# Substitutions in a minibinder against ribosomal protein uL22

The starting design is a three-helix minibinder of 71 residues, modelled against the large ribosomal subunit protein uL22 from Myxococcia.

Target: MTEQKKPKREKAKAEARKQARQDGPVTARLQAARISARKVRVLADVVRGMPVGEAITVLSFQQRAGAPLLQRVLHSAVANADQRKLDIDQLVVADVQIDKAGVMRRHLPRAHGRATPIRKQLAHITVKLAAPAAE

Starting design: QEFLERILEHFEKKSPELFERFMDLFEKWGKLIEKFESGDDDDDDEYEKFRKKVLRFKKEFLEIFREIRHQ

This is the structural model for those sequences.
């Protein structure tokens, strides 16, 4: 048992990667992205449930603020899946979560004693890839 | 991007008609997104109109993708 773990360790490592592909989603996150959660959620709703290739296609033709950020997270998730040696063609965007990450507040002090607060919204973007549900 | 080009070549090879539909839909999609970016985020009515249009485009994209897979 223990002696076989050294040569079986590389084989067991490959088998563990295979089981992780079957047992859990591939996740990537972008924290505190400088974007309105409301705008990026619409794009998230578009790609949620799409096969990965189709989602990339839809996002790739759009160079607007929300699409590049979501595409960046999606590409990170694809890279993670590729590292696990998963077949990208068999994966779907199982979930896209957009969480409000707070508001960046800046004060612009004025010589006249006025302060004008500036609010910049932040969002967390989480993408999960998985094999389609067996139903 | 090379992945995107592979997908487009696959569409064109399988059905030039579906490829033309896809490119036309994608152009309209780009115009919709551009309009949304210039719009007012705080207007709930405009946001809901945008969401409805986006979901319609999603449905049309999925239908084209499904037809390509079944050819």
């Amino acid at each position: 048992m223990t002696e076989q773990k050294k040569p079986k360790r590389e084989k067991a490592k490959a088998e563990a990667r295979k089981q992780a592909r079957q047992d859990g989603p591939v996740t990537a996150r972008l924290q505190a992205a400088r974007i309105s959660a409301r705008k990026v959620r619409v794009l998230a709703d578009v790609v949620r449930g799409m096969p990965v290739g189709e989602a990339i296609t839809v996002l790739s033709f759009q160079q607007r603020a929300g699409a590049p950020l979501l595409q960046r997270v999606l590409h990170s998730a694809v890279a993670n899946a590729d590292q696990r040696k998963l077949d990208i063609d068999q994966l779907v965007v199982a979930d896209v979560q957009i969480d409000k990450a707070g508001v960046m507040r800046r004060h612009l002090p004025r010589a006249h004693g006025r302060a004008t607060p500036i609010r910049k919204q932040l969002a967390h973007i989480t993408v999960k890839l998985a094999a389609p549900a067996a139903e | 991007q090379e992945f995107l080009e592979r997908i487009l070549e696959h569409f064109e090879k399988k059905s030039p008609e579906l490829f033309e539909r896809f490119m036309d839909l994608f152009e309209k999609w780009g115009k919709l997104i551009e309009k949304f970016e210039s719009g007012d985020d705080d207007d709930d009515d405009e946001y809901e109109k945008f969401r409805k249009k986006v979901l319609r485009f999603k449905k049309e994209f999925l239908e084209i993708f499904r037809e390509i897979r079944h050819q």

The binder's first helix lies along target G53, I56, T57, S60 and F61. Its second runs from target T57 and V58 toward Q62, R64 and K39. Its third covers target V42, V46, M50 and V58, and forms salt bridges with target R38, D45 and E54.

All structures here, and all verdicts on whether binding rises, falls or holds, come from computation rather than measurement. Each candidate carries the binder substitutions in its heading and is compared with the current lead, initially the starting design.

## L to A at position 4, F to L at position 26

Predicted binding is stronger. In the first helix, binder L4 rests on target T57, S60 and F61, whereas alanine only grazes T57 and S60. In the second, leucine at 26 keeps the phenylalanine's contact with target F61 but lets go of V58. Binder F3 also reaches target V78. Smaller side chains may let the helices settle more comfortably, though neither substitution can be credited alone. Both carry forward.

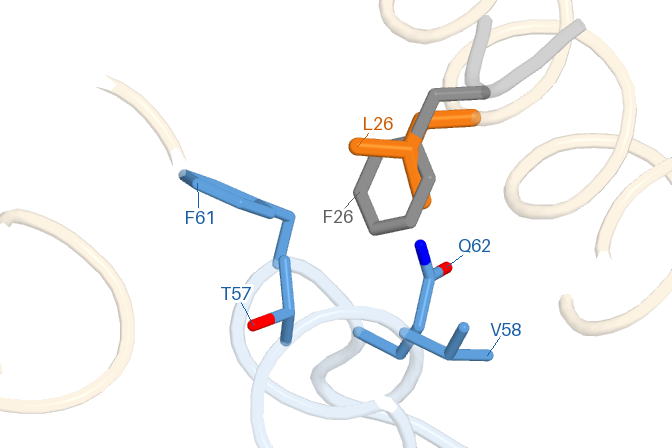
F to L at position 26 near target T57, V58, F61 and Q62, with the old side chain gray, the new one orange and target residues blue. Each close-up shows one of several predicted models, with close polar atoms joined by dashes; the text goes by what most predictions agree on, which may be fewer bonds.

## F to I at position 3, I to V at position 7

This pair strengthens predicted binding. Isoleucine at 3 keeps target I56 and V78, exchanging I88 for G53. Valine at 7 keeps target G53 and adds T57. Glycine leaves a neighboring helix room to approach, which plausibly suits compact branched side chains. Although a few contacts elsewhere lapse, this candidate becomes the current lead.

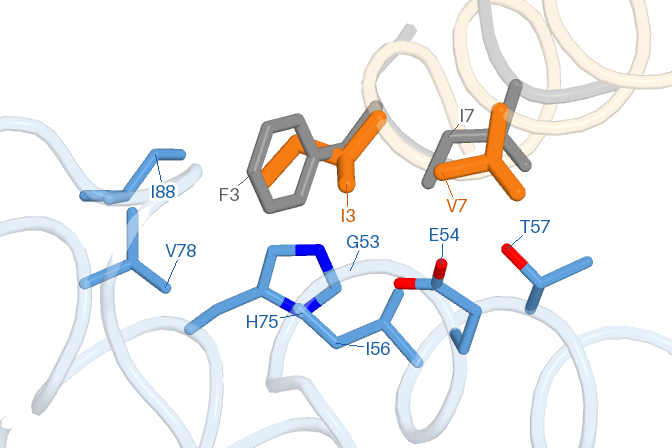
F to I at position 3 and I to V at position 7, with target G53, I56, T57 and V78.

## G to K at position 30, D to Y at position 44, Y to D at position 47

The candidate is predicted to bind more weakly. Binder D44's salt bridge with target R38 disappears with tyrosine. Aspartate at 47 takes over that pairing, but gives up the ring's packing on target V42 and its hydrogen bond to the R38 backbone. Lysine at 30 only brushes target F61 and Q62. Moving the charge may not repay these losses, and the current lead stays.

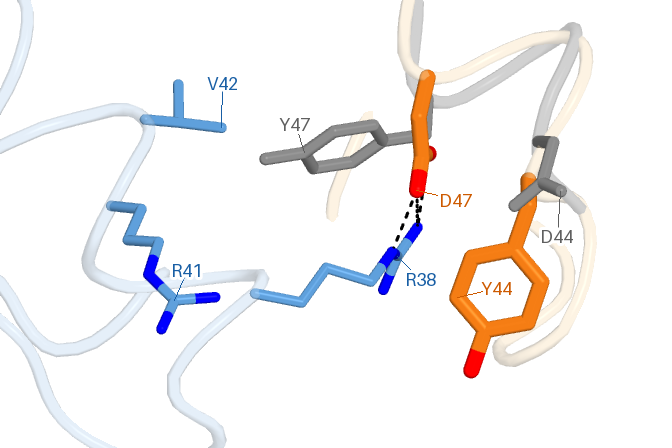
Y to D at position 47 and D to Y at position 44, beside target R38, R41 and V42.

## V to L at position 7, F to Y at position 22

Predicted binding drops sharply, so neither substitution is kept. Leucine at 7 leaves target G53 and T57 for E54. Tyrosine at 22, in the second helix, holds target T57 but loses V58, and binder R51's salt bridge with target D45 also goes. The longer leucine may fit poorly, or the new hydroxyl may be unwelcome on a nonpolar patch.

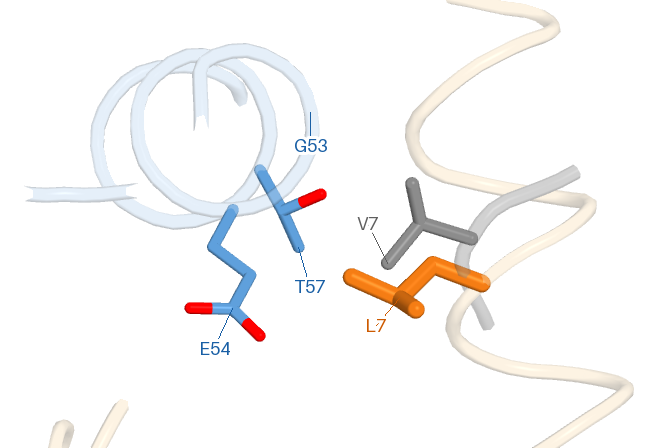
V to L at position 7, with target G53, E54 and T57.

## I to M at position 33, F to R at position 36

Here predicted binding improves, giving a new current lead. Binder I33 lies against target Q62 and R64; flexible methionine keeps Q62 and reaches the nonpolar L43. Position 36 has no lasting target contact before or after, so arginine may simply suit an exposed site. Elsewhere, binder Q1 gains a hydrogen bond to target H75, and binder E37 regains one to the target's A65 backbone.

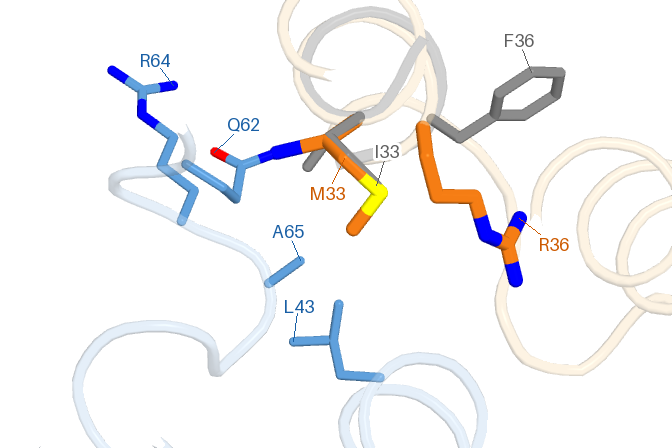
I to M at position 33 and F to R at position 36, near target L43, Q62, R64 and A65.

## F to M at position 61, F to H at position 65

Modelled binding is much weaker. In the third helix, binder F61 covers target M50 and V58, which methionine hardly reaches. Histidine at 65 stays on target E54 but trades M50 for P51. The two phenylalanines probably provide a nonpolar cover that these replacements cannot match, and both remain in the current lead.

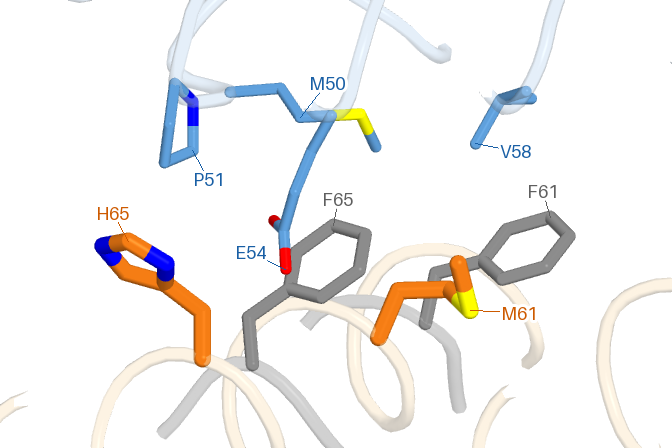
F to H at position 65 and F to M at position 61, with target M50, P51, E54 and V58.

## Q to D at position 1, E to R at position 9, W to F at position 29

Stronger binding is predicted, and all three carry forward. At the binder's tip, aspartate hydrogen-bonds to target Q71 as well as H75, the glutamine's partner. Position 9 stays out of steady contact. At 29, phenylalanine retains target V58 and adds Q62, releasing the tryptophan's contacts with L43 and V46. The added hydrogen bond and the smaller ring are both plausible contributors.

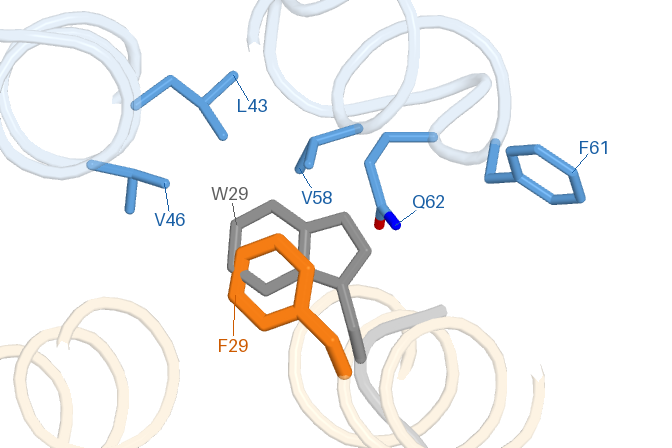
W to F at position 29, among target L43, V46, V58, F61 and Q62.

## V to T at position 7, R to K at position 51, F to W at position 65

These similar-looking replacements leave predicted binding far weaker. Threonine at 7 hydrogen-bonds to the target's G53 backbone but no longer leans on E54. Lysine at 51 fails to keep arginine's salt bridge with target D45. Tryptophan at 65 shifts from target M50 to P51, as histidine does. Side chains of the same family can evidently differ in fit, and the candidate is set aside.

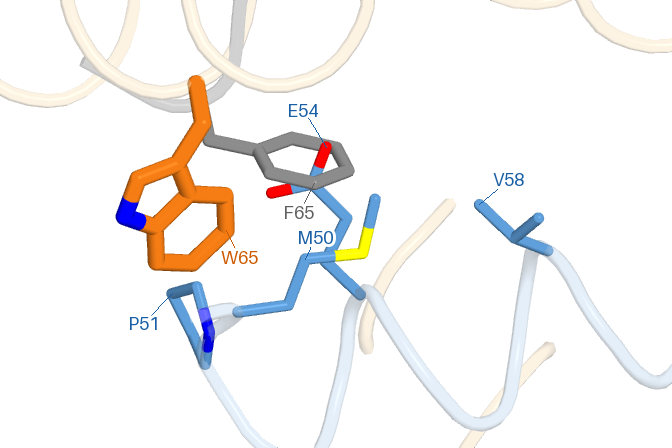
F to W at position 65, with target M50, P51, E54 and V58.

## F to Q at position 22, Y to D at position 47

The predicted loss of binding is large, and the current lead stands. Glutamine at 22 abandons the ring's packing on target T57 and V58. Aspartate at 47 pairs with target R38 but loses V42 and the backbone hydrogen bond, while binder D44's bridge to R38 lapses. Lost nonpolar packing is a likely cause.

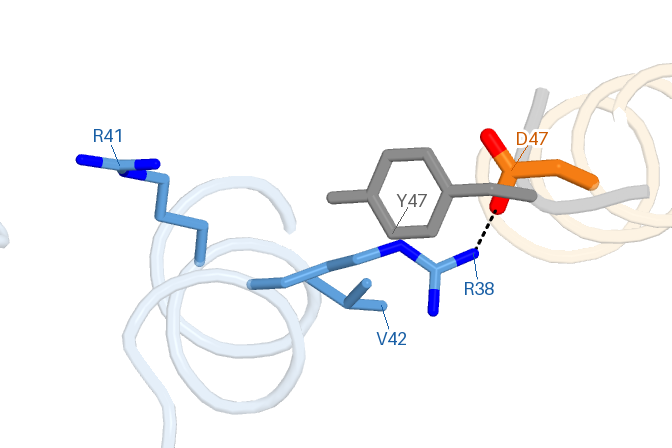
Y to D at position 47, facing target R38, R41 and V42.

## L to I at position 26, E to L at position 37

Predicted binding is essentially unchanged. Isoleucine at 26 touches target V58 and F61 just as leucine does. At 37, the glutamate's contact with target R64 gives way to leucine against K39 and A65. Both sites appear to have some latitude, but the substitutions are not adopted.

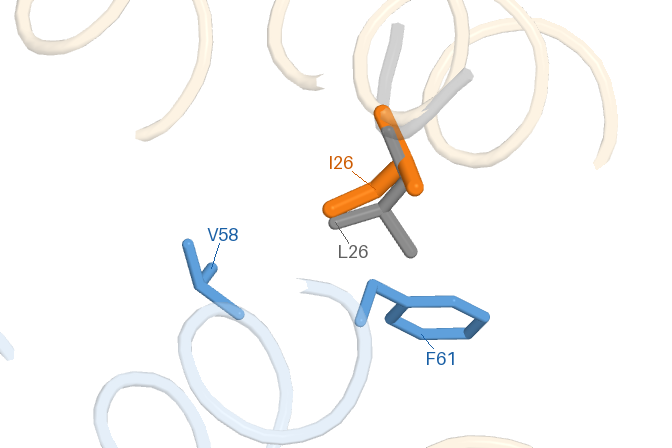
L to I at position 26, against target V58 and F61.

## D to I at position 1, L to F at position 26

This candidate's predicted binding falls steeply, and it is dropped. Isoleucine's side chain cannot make aspartate's hydrogen bonds to target Q71 and H75. Phenylalanine at 26 still meets target V58 and F61, but binder F22 loses target V58 and binder M23 loses target F61. The ring may crowd its neighbors, which would agree with the earlier gain when leucine replaces it.

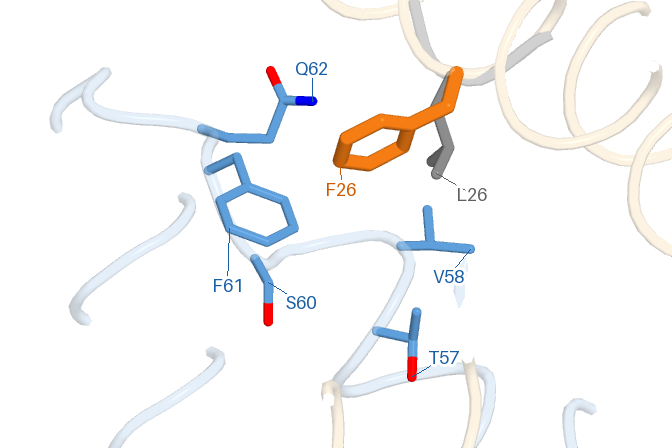
L to F at position 26, surrounded by target T57, V58, S60, F61 and Q62.

## Y to D at position 47, L to F at position 55

Binding is predicted to hold about level, leaving the current lead in place. Aspartate at 47 makes no steady contact this time, and binder D44 loses its bridge to target R38. Position 55 goes from grazing target D45 to no lasting contact. New packing of binder F29 on target L43 and binder M33 on target V42 may compensate. The result suggests that the tyrosine is dispensable in some settings.

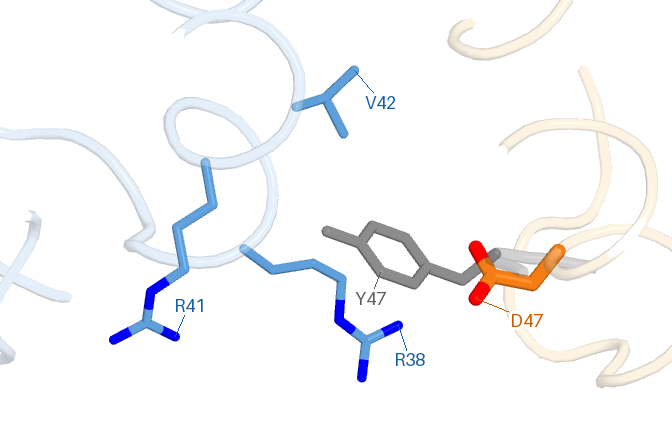
Y to D at position 47, with target R38, R41 and V42.

## D to Y at position 1, F to H at position 11

Predicted binding weakens, and neither change is retained. Tyrosine at 1 loses the hydrogen bonds to target Q71 and H75, and binder I3 also slips off H75. Histidine at 11, in the first helix, replaces packing on target E54 with a hydrogen bond. A loosened tip is again a plausible cause, though histidine may share the cost.

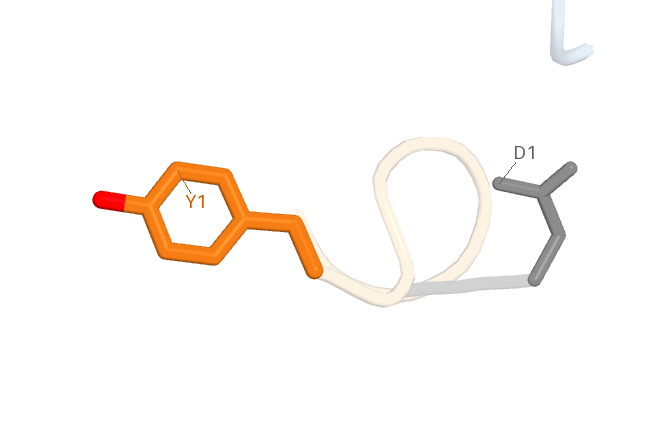
D to Y at position 1, with the old binder laid onto the new pose and no target residue near enough to draw.

## F to H at position 22, Y to F at position 47, R to L at position 51

The model gives weaker binding than for the current lead, which stays. Histidine at 22 leaves target T57 and V58 to hydrogen-bond with E54. Phenylalanine at 47 keeps target R38 and V42 but lacks the hydroxyl for the backbone hydrogen bond. Leucine at 51 trades the salt bridge with target D45 for contact with V42. The new contacts apparently do not make up for the old.

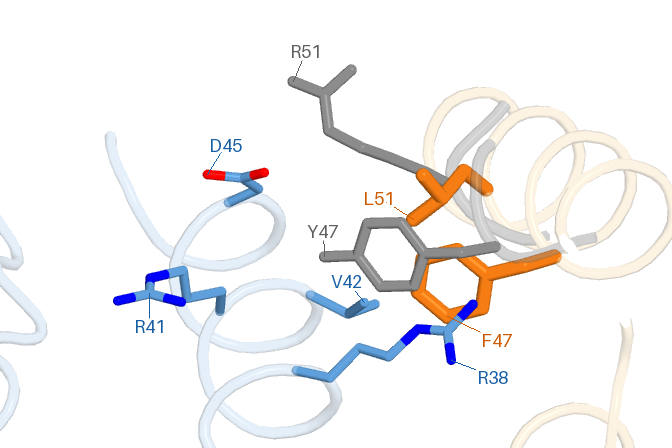
Y to F at position 47 and R to L at position 51, near target R38, R41, V42 and D45.

## F to Y at position 11, Y to M at position 47

Little changes in predicted binding, and the candidate is not taken forward. Tyrosine at 11 preserves the packing on target E54 and adds a hydrogen bond to it. Methionine at 47 touches target R38 but loses V42 and the backbone hydrogen bond. The effects may cancel, or both may be small.

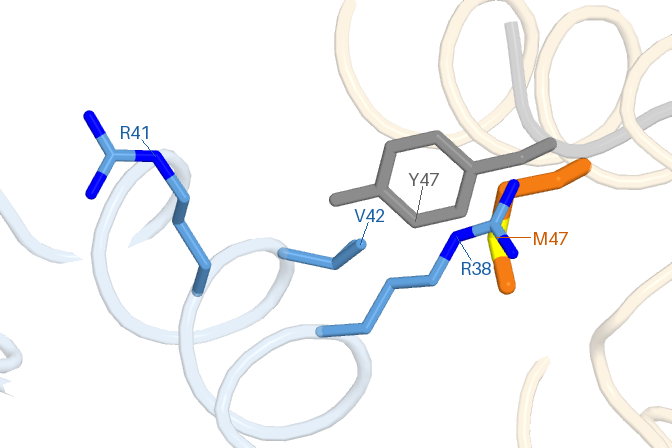
Y to M at position 47, beside target R38, R41 and V42.

## F to W at position 29, F to E at position 61

Far weaker binding is predicted. Tryptophan at 29 recovers target L43 and V46 while keeping V58 and Q62. Glutamate at 61 keeps target V58 but loses M50, placing a charge on a nonpolar patch near the acidic E54. Since earlier leads accommodate tryptophan, glutamate is the likelier culprit. Both are discarded.

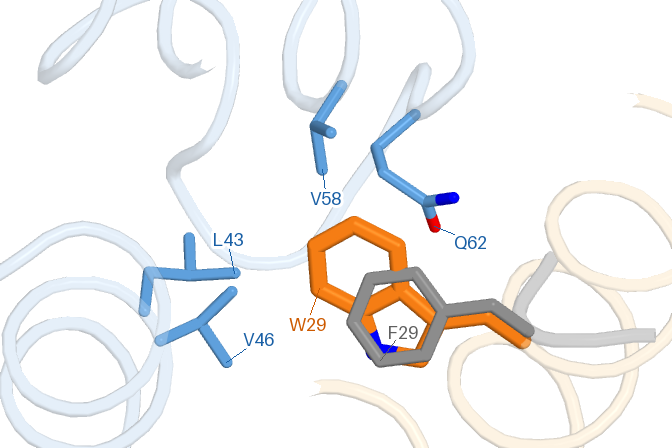
F to W at position 29, with target L43, V46, V58 and Q62.

## L to S at position 8, Y to D at position 47

This combination lowers predicted binding and is left behind. Binder L8, in the first helix, packs against target T57 and F61, whereas the small, polar serine only skims T57. Aspartate at 47 keeps just a salt bridge to target R38. Because that substitution appears in a candidate with level predicted binding, suspicion falls more on the serine.

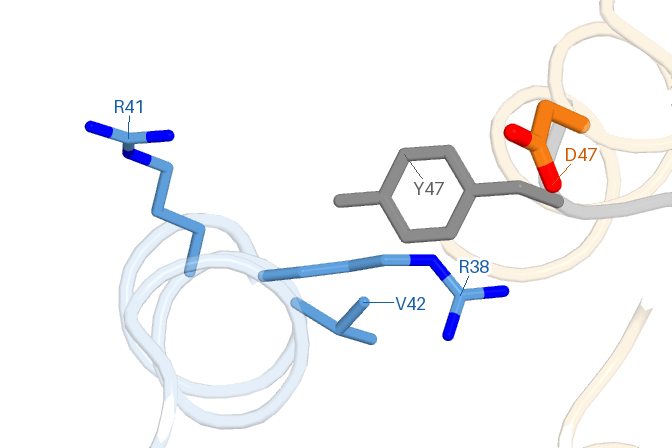
Y to D at position 47, next to target R38, R41 and V42.

## L to A at position 8, M to K at position 33, F to L at position 65

Predicted binding is greatly reduced, so the current lead holds. Alanine at 8 loses target T57 and F61, and lysine at 33 loses target L43. Leucine at 65 moves from target M50 to P51, and binder L62 leaves M50 too. Nonpolar packing thins on all three helices, and the cost cannot be divided among them.

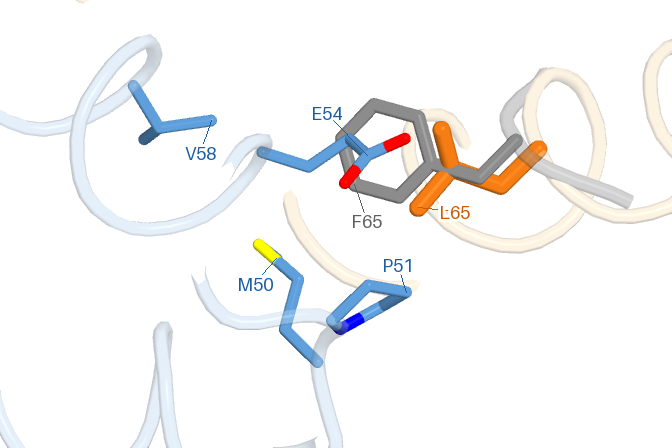
F to L at position 65, with target M50, P51, E54 and V58.

## The final design

The best design overall is the candidate that introduces D1, R9 and F29, inheriting I3, A4, V7, L26, M33 and R36. Its predicted binding is far stronger than the starting design's, and its interface is modelled with confidence.

Final design: DEIAERVLRHFEKKSPELFERFMDLLEKFGKLMEKRESGDDDDDDEYEKFRKKVLRFKKEFLEIFREIRHQ

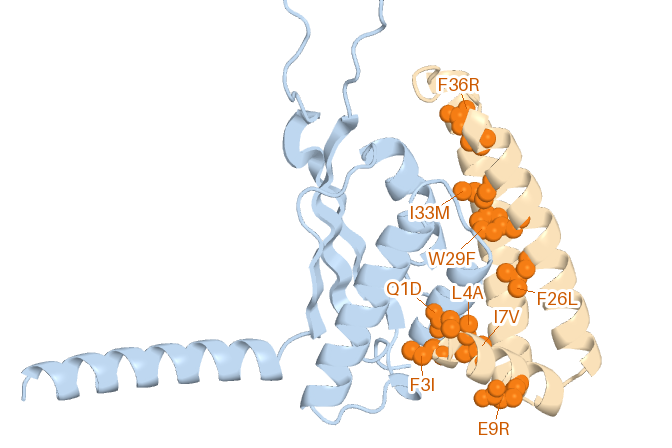
The whole final complex, with the target pale blue, the binder pale orange and side chains that differ from the start as orange spheres.

## What this target wants from a binder

Every candidate combines substitutions, so these preferences are inferences. The predictions favor a well-fitted nonpolar cover over target M50, T57, V58 and F61: phenylalanine at binder positions 22, 29, 61 and 65, leucine at 8, and leucine or isoleucine at 26. Along target G53 to T57, they favor compact binder residues I3, A4 and V7, while binder M33 reaches target L43.

At the edges, they favor aspartate at binder position 1 for target Q71 and H75, and arginine at 51 for target D45. Binder K58 hydrogen-bonds to the target backbone nearby, but is never varied. Binder positions 37 and 47 appear more forgiving, and 11 accepts tyrosine.

The changes to avoid, judging by the predictions, are polar or charged replacements at binder positions 22 and 61, shortening L8, replacing F65, a large ring at 26, and leucine or threonine at 7. Extra bulk or a new hydrogen bond does not reliably strengthen predicted binding when it disturbs the existing fit.